Designing a nanobody against Francisella HypA

The target is the hydrogenase maturation factor HypA from Francisella: MHEFSLCQSVISIAKKAAENNSKKVSKIVVKIGNLAGVDIESFEFWFPVAAKDSVLEQAKLEIIHEQAIAKCKACEHEFELTRLYEQCPNCGSFEKDILKGKDMLVESIVFN

The starting nanobody, numbered sequentially like the target, is: EVQLVESGGGLVQAGGSLRLSCVASGISISGDALAWYRQPPGNERDWVATILGIIKLRADSVKGRFTVSRDNAKNTLYLQMNSLEPEDTATYYCWDEDNDIWGQGTLVTVSS

In silico complex, binder last:
Amino acid sequence: MHEFSLCQSVISIAKKAAENNSKKVSKIVVKIGNLAGVDIESFEFWFPVAAKDSVLEQAKLEIIHEQAIAKCKACEHEFELTRLYEQCPNCGSFEKDILKGKDMLVESIVFN
Amino acid sequence: EVQLVESGGGLVQAGGSLRLSCVASGISISGDALAWYRQPPGNERDWVATILGIIKLRADSVKGRFTVSRDNAKNTLYLQMNSLEPEDTATYYCWDEDNDIWGQGTLVTVSS
């Protein structure tokens, strides 16, 4: 289960960030790029299951959506990218650098 | 034979930028949990940032200023450091958590 494994990974990383705090986590904010390959409904479904018996067990999950932005290698035009395989709208090139929107970032962890 | 080697450190004025590299040899770091730590003079190592797959997490002290990334084809972990402050002065270490291997460190000095 891809999203369950992602939830486990987020929780593992968040535990390390919380190591010097004796309190439970009340909220975790995760920014998810539209090209990160994450089914958000599935991630939300599995998160409480993966968080069971952890400092994040009671945590509210907040998701911020991030629109991917690409920069064309041919003409340097920046454009929104909804699918990995898209042409530059300015010059038609398929070669691009993806500046953001491919990642999942733990934006903040809030403690009780 | 297996090692992580950091580079890119140096002297920089406050407000400046540096990009650190950590090149792995003798192992593939693809799929591993990788982290940057820093040790300020006379202090213990502090966690800076972690990357695992698409998931990234940063310490609050560097939020908005530092970005961790990796290039699996080059077997390299990066730390982009912007808006550097004197408090960022430290030896920076990369760590492969899965293999428990540390680099030797690269010194970053930020002058006011």

All structures and binding effects here come from computer prediction, not from measurement.

Is predicted binding impaired by L52M together with I54F? Yes, severely. In the parent, the best design so far, CDR2 residue Leu52 lies against the target's helical Ser9 and Ile13. Nearby Ile54 touches target Leu6, Ala36 and Met104 and forms a backbone hydrogen bond with Met104. The variant cannot be placed reliably, so neither substitution can be singled out.

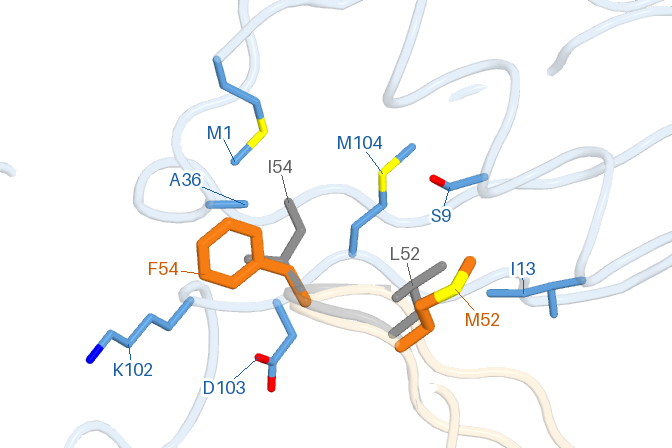
L52M and I54F near target Ser9, Ile13, Ala36 and Met104, with old side chains gray, new ones orange and target residues blue. Dashes in these pictures mark polar contacts in a single prediction; the description keeps to bonds found in a majority of the models.

Is the K56M, E97D variant a stronger predicted binder than the parent? No, weaker. The parent has salt bridges from Lys56 in CDR2 to target Asp103 and from Glu97 in CDR3 to target Lys16. Methionine removes a charge and aspartate shortens an acidic side chain. Either could matter, but the variant's placement is uncertain.

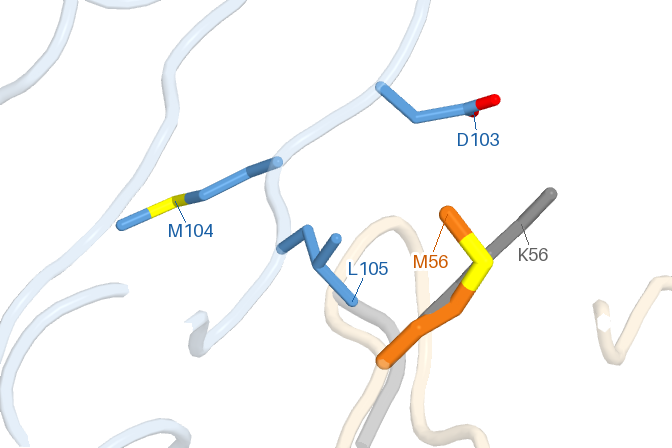
K56M beside target Asp103, Met104 and Leu105.

Does L57M weaken or strengthen the modelled grip on the target? It strengthens it greatly, and this variant becomes the parent. Leu57 in CDR2 touches target Ile13 and Val106, while Met57 also reaches Ala17 and Ile109. The longer, flexible chain probably fills more of the hydrophobic space between the target's helix and strand.

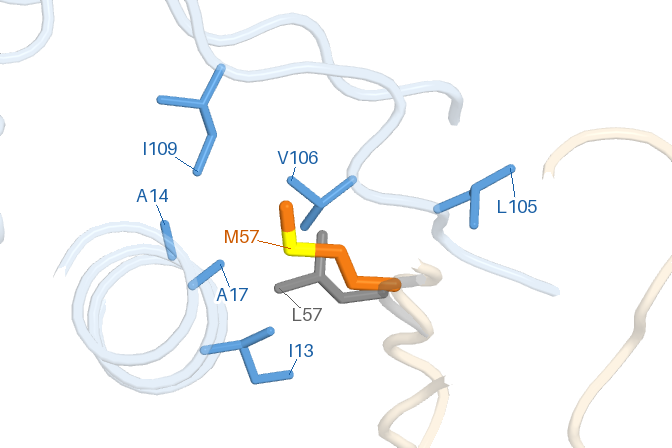
L57M among target Ile13, Ala17, Val106 and Ile109.

Do T50V and I54Y impair predicted binding? Yes, heavily. In CDR2, Val50 keeps the threonine's contact with target Ile13 and adds Lys16. Tyr54 keeps the isoleucine's partners, adds target Asp103 and hydrogen-bonds to the backbone of Ala36. These added contacts do not explain the decline.

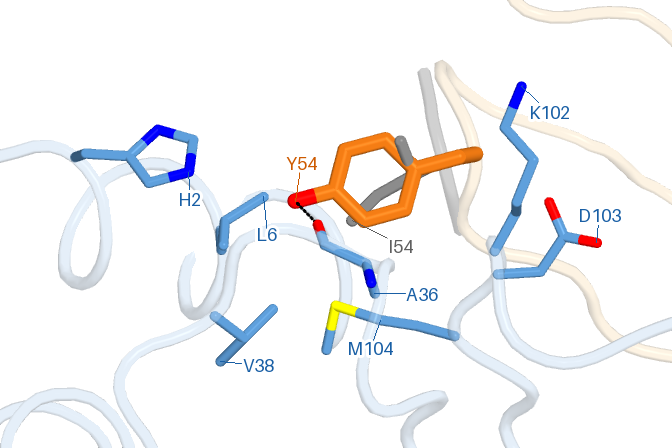
I54Y near target Leu6, Ala36, Asp103 and Met104.

Is the I55L, M57F variant expected to bind more strongly than the parent? No, far more weakly. Ile55 in CDR2 nestles among target Leu6, Ser9, Val10, Ile13 and Met104, and leucine trades Leu6 for Val106. Phe57 keeps the methionine's partners. However, the binder's Thr50 and Leu52 lose target Ile13, and its framework Trp47 loses Ala17, suggesting a poorer seat on the helix.

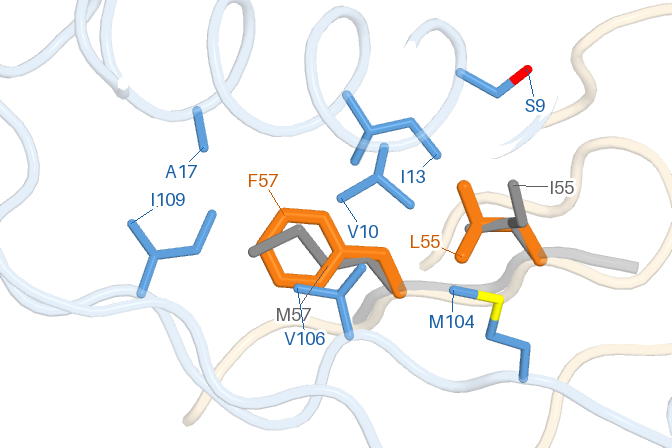
I55L and M57F against target Val10, Ile13, Met104, Val106 and Ile109.

Does I55Y loosen or tighten the predicted grip? It loosens it sharply, and no dependable binding arrangement emerges. The mostly nonpolar site that holds the binder's Ile55, between the target's helix and Met104, may be too cramped for an aromatic ring with a hydroxyl.

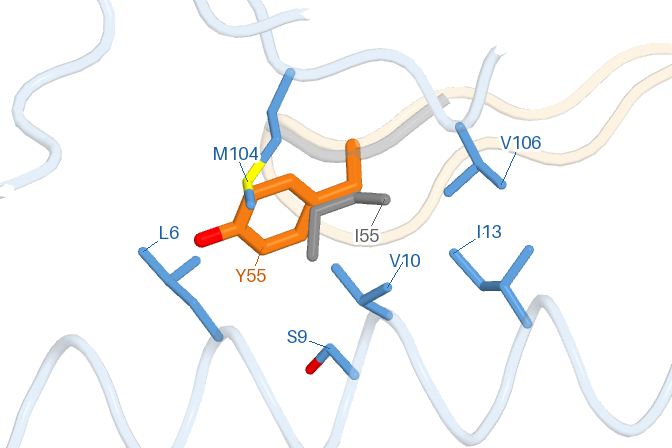
I55Y laid onto the parent's pose, near target Leu6, Val10, Ile13 and Met104.

Is computed binding impaired by K56M with M57Y? Yes, it is. Met56 keeps the backbone hydrogen bonds to target Met104 and Val106 and gains contact with Leu105, but cannot form the Asp103 salt bridge. Tyr57 misses target Ala17. The binder's Trp47, Thr50 and Ile54 also lose their contacts with target Ala17, Ile13 and Ala36, respectively. Both the lost charge and the bulky ring could contribute.

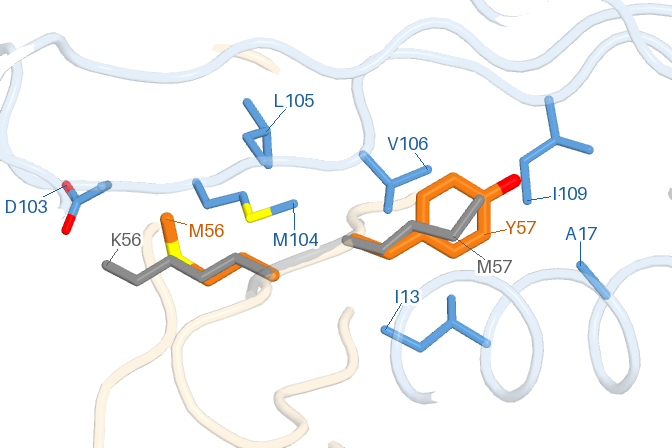
K56M and M57Y near target Ile13, Asp103, Leu105 and Val106.

Is the L52R, I55P variant a stronger predicted binder than the parent? No, weaker. Arg52 still meets target Ser9 and Ile13, whereas Pro55 gives up Leu6. The binder's Lys56 gains target Leu105, but its Thr50 loses Ile13, and its Ile54 loses both Ala36 and the backbone bond to Met104. Proline's constrained backbone may disturb the strand pairing, though arginine could share the blame.

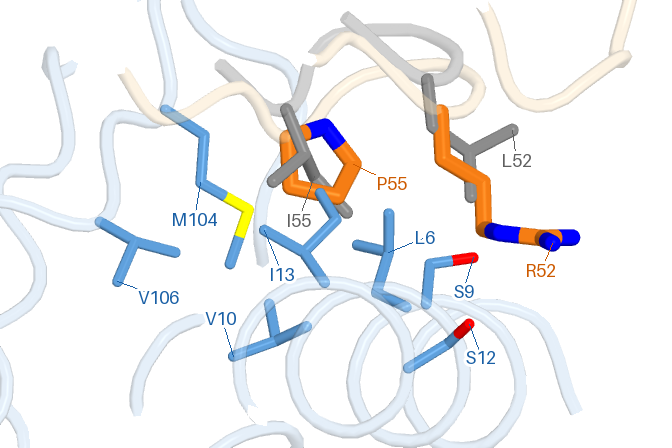
L52R and I55P near target Leu6, Ser9, Ile13 and Met104.

Does M57F alone weaken or strengthen the modelled hold? It weakens it. Phenylalanine touches the same target residues as methionine, but the binder's Trp47 parts from target Ala17. A rigid ring probably adapts less well to this space than a flexible chain.

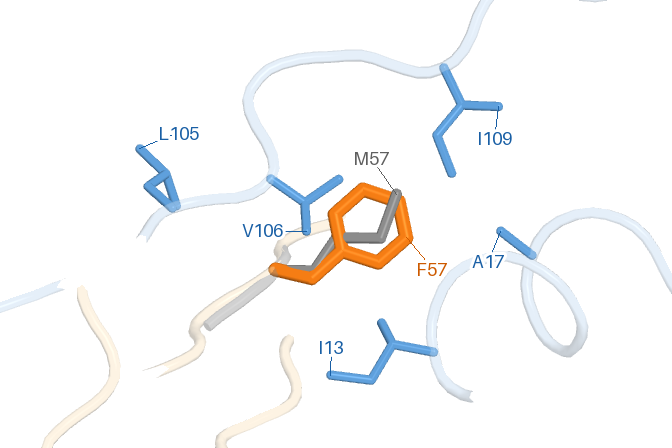
M57F among target Ile13, Ala17, Val106 and Ile109.

Does predicted binding suffer from K56A with M57I? Yes, badly. Ala56 preserves the backbone bonds but loses all contact with target Asp103. Ile57 falls short of target Ile109, and the binder's Leu52 leaves Ile13. Both new side chains have less reach, and their effects cannot be separated.

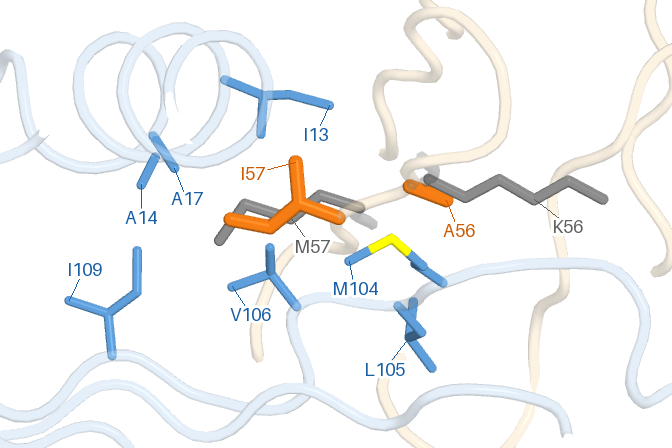
K56A and M57I near target Ile13, Ala17, Val106 and Ile109.

Is the I55S, K56I variant expected to outdo the parent in binding? No, it is much weaker and cannot be positioned with confidence. Serine puts a small polar group where the binder's Ile55 meets a hydrophobic patch, and isoleucine at 56 removes the charge facing target Asp103. Either loss is a plausible cause.

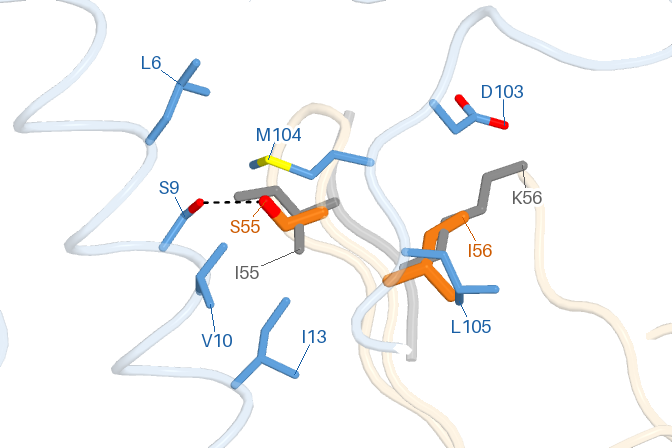
I55S and K56I near target Val10, Ile13, Asp103 and Met104.

Does I55L by itself slacken or strengthen the predicted grip? It slackens it. Leu55 no longer touches target Leu6, the binder's Leu52 loses Ser9, and its framework Lys63 loses a hydrogen bond to the backbone of target Glu107. Leucine and isoleucine are equal in size and similarly hydrophobic, so the position of the branch appears to matter.

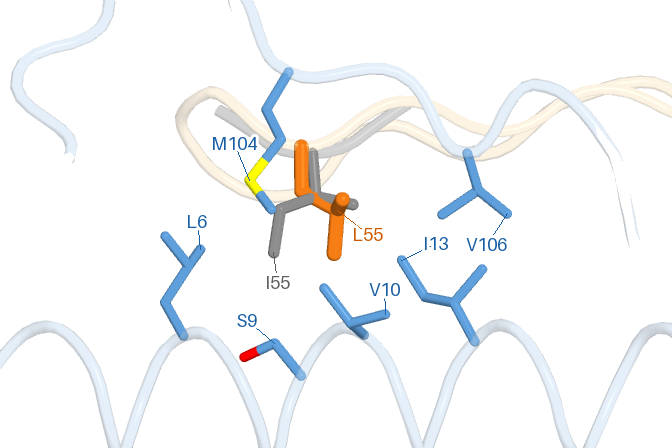
I55L among target Leu6, Ser9, Val10, Ile13 and Met104.

Is modelled binding impaired by I54R with I55G? Yes, severely, and the variant finds no reliable position. Both of the parent's isoleucines lie against target Leu6 and Met104. Arginine brings a charge to that nonpolar surface and glycine removes a side chain altogether, which together probably undoes the hydrophobic fit.

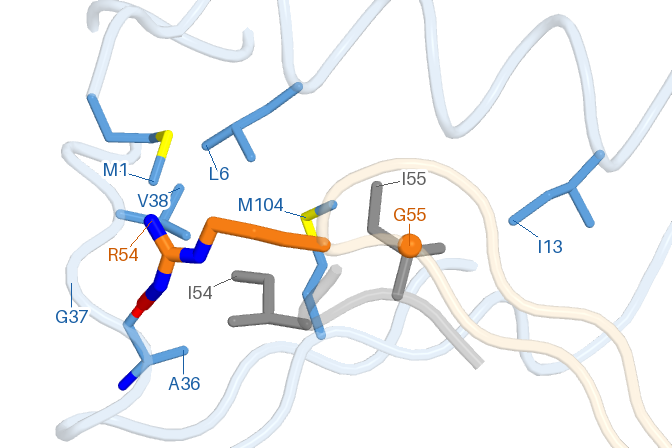
I54R and I55G near target Leu6, Ile13, Ala36 and Met104.

Is the I55L, M57Q variant a stronger predicted binder than the parent? No, far weaker. Leu55 again misses target Leu6, and Gln57 keeps Ile13 and Val106 but loses Ala17 and Ile109. The decline exceeds that of I55L alone, suggesting that a polar amide suits this site poorly despite its methionine-like length.

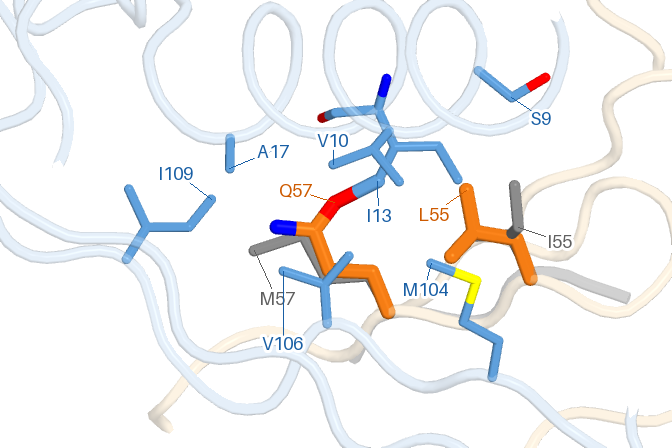
I55L and M57Q near target Ile13, Ala17, Met104, Val106 and Ile109.

Does I54Y on its own weaken or strengthen the computed grip? It weakens it greatly. Tyr54 again adds target Asp103 and the hydrogen bond to Ala36, but the binder's Thr50 loses Ile13 and its Lys63 loses the bond to Glu107. Accommodating the ring may shift the rest of the interface. Tyrosine is thus enough to cause a large decline without T50V.

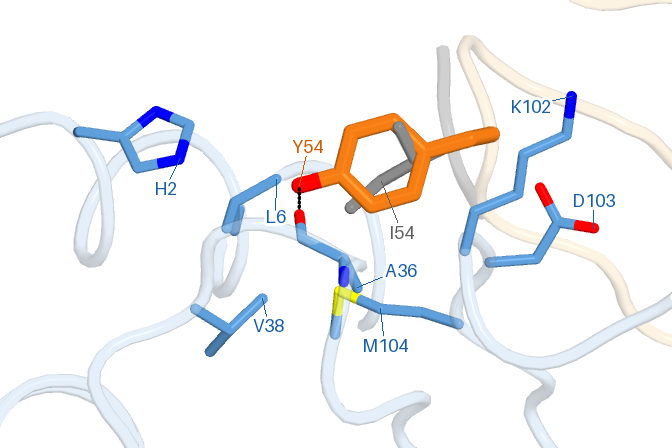
I54Y beside target Leu6, Ala36, Val38, Asp103 and Met104.

Is predicted binding impaired by K56R with R58Y? Not at all; it is enhanced, and this variant becomes the parent. Arg56 retains the salt bridge to target Asp103 and the backbone bonds to Met104 and Val106. In CDR2, Arg58 only grazes target Leu105, whereas Tyr58 rests against it, although the binder's Ile54 loses Ala36. Covering the leucine while keeping the charge pair may explain the gain, but neither substitution is tested alone.

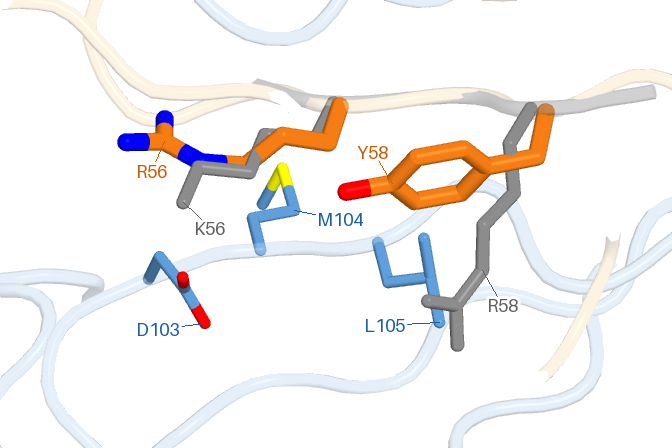
K56R and R58Y beside target Asp103, Met104 and Leu105.

Is the I54V variant expected to bind more strongly than the parent? No, more weakly. Val54 keeps the backbone bond to target Met104 but loses the isoleucine's packing against Leu6 and Met104. One carbon shorter, it seems unable to span the gap.

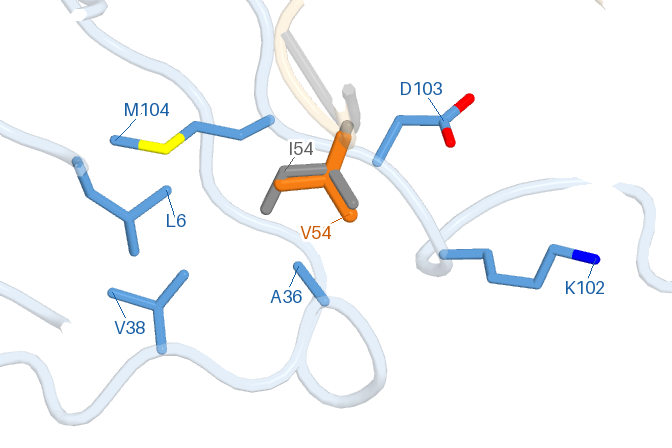
I54V near target Leu6, Ala36 and Met104.

The best design overall carries L57M, K56R and R58Y. It is predicted to bind far better than the starting nanobody, with a confidently modelled interface, and its sequence is: EVQLVESGGGLVQAGGSLRLSCVASGISISGDALAWYRQPPGNERDWVATILGIIRMYADSVKGRFTVSRDNAKNTLYLQMNSLEPEDTATYYCWDEDNDIWGQGTLVTVSS

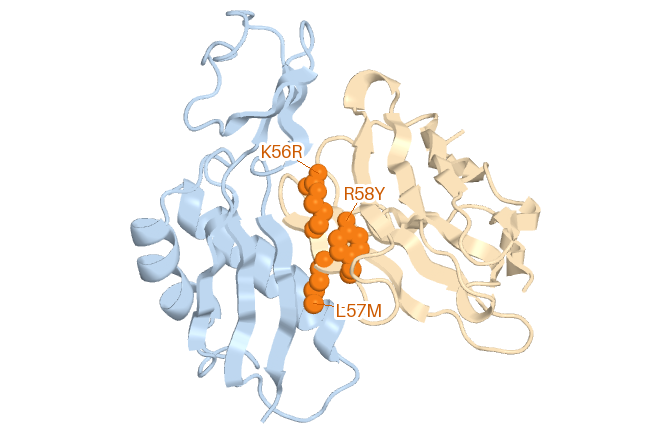
The final complex, with the target pale blue, the binder pale orange and the side chains that differ from the start as orange spheres.

The predictions favor a binder whose CDR2 pairs backbone to backbone with target Met104 and Val106 while covering the hydrophobic surface between that strand and the helix. At binder position 54 they favor isoleucine, since valine appears too short and tyrosine too bulky. Position 55 also prefers isoleucine, set against target Ser9, Val10, Ile13 and Met104, and even leucine does worse. Position 57 does best with methionine, flexible and nonpolar, reaching from target Ile13 and Val106 to Ala17 and Ile109.

The favored design also has a positive charge at 56 facing target Asp103 and tyrosine at 58 over Leu105, although the evidence for both comes from paired substitutions. Around this core, the binder's Trp47, Thr50, Leu52 and Trp95 meet the helix, and its Lys63 bonds to the backbone of target Glu107. The predictions argue against aromatic rings at 54, 55 or 57, and less directly against tiny or polar residues there or removing the charge at 56. Added contacts are no guarantee of improvement, especially when others slip away elsewhere.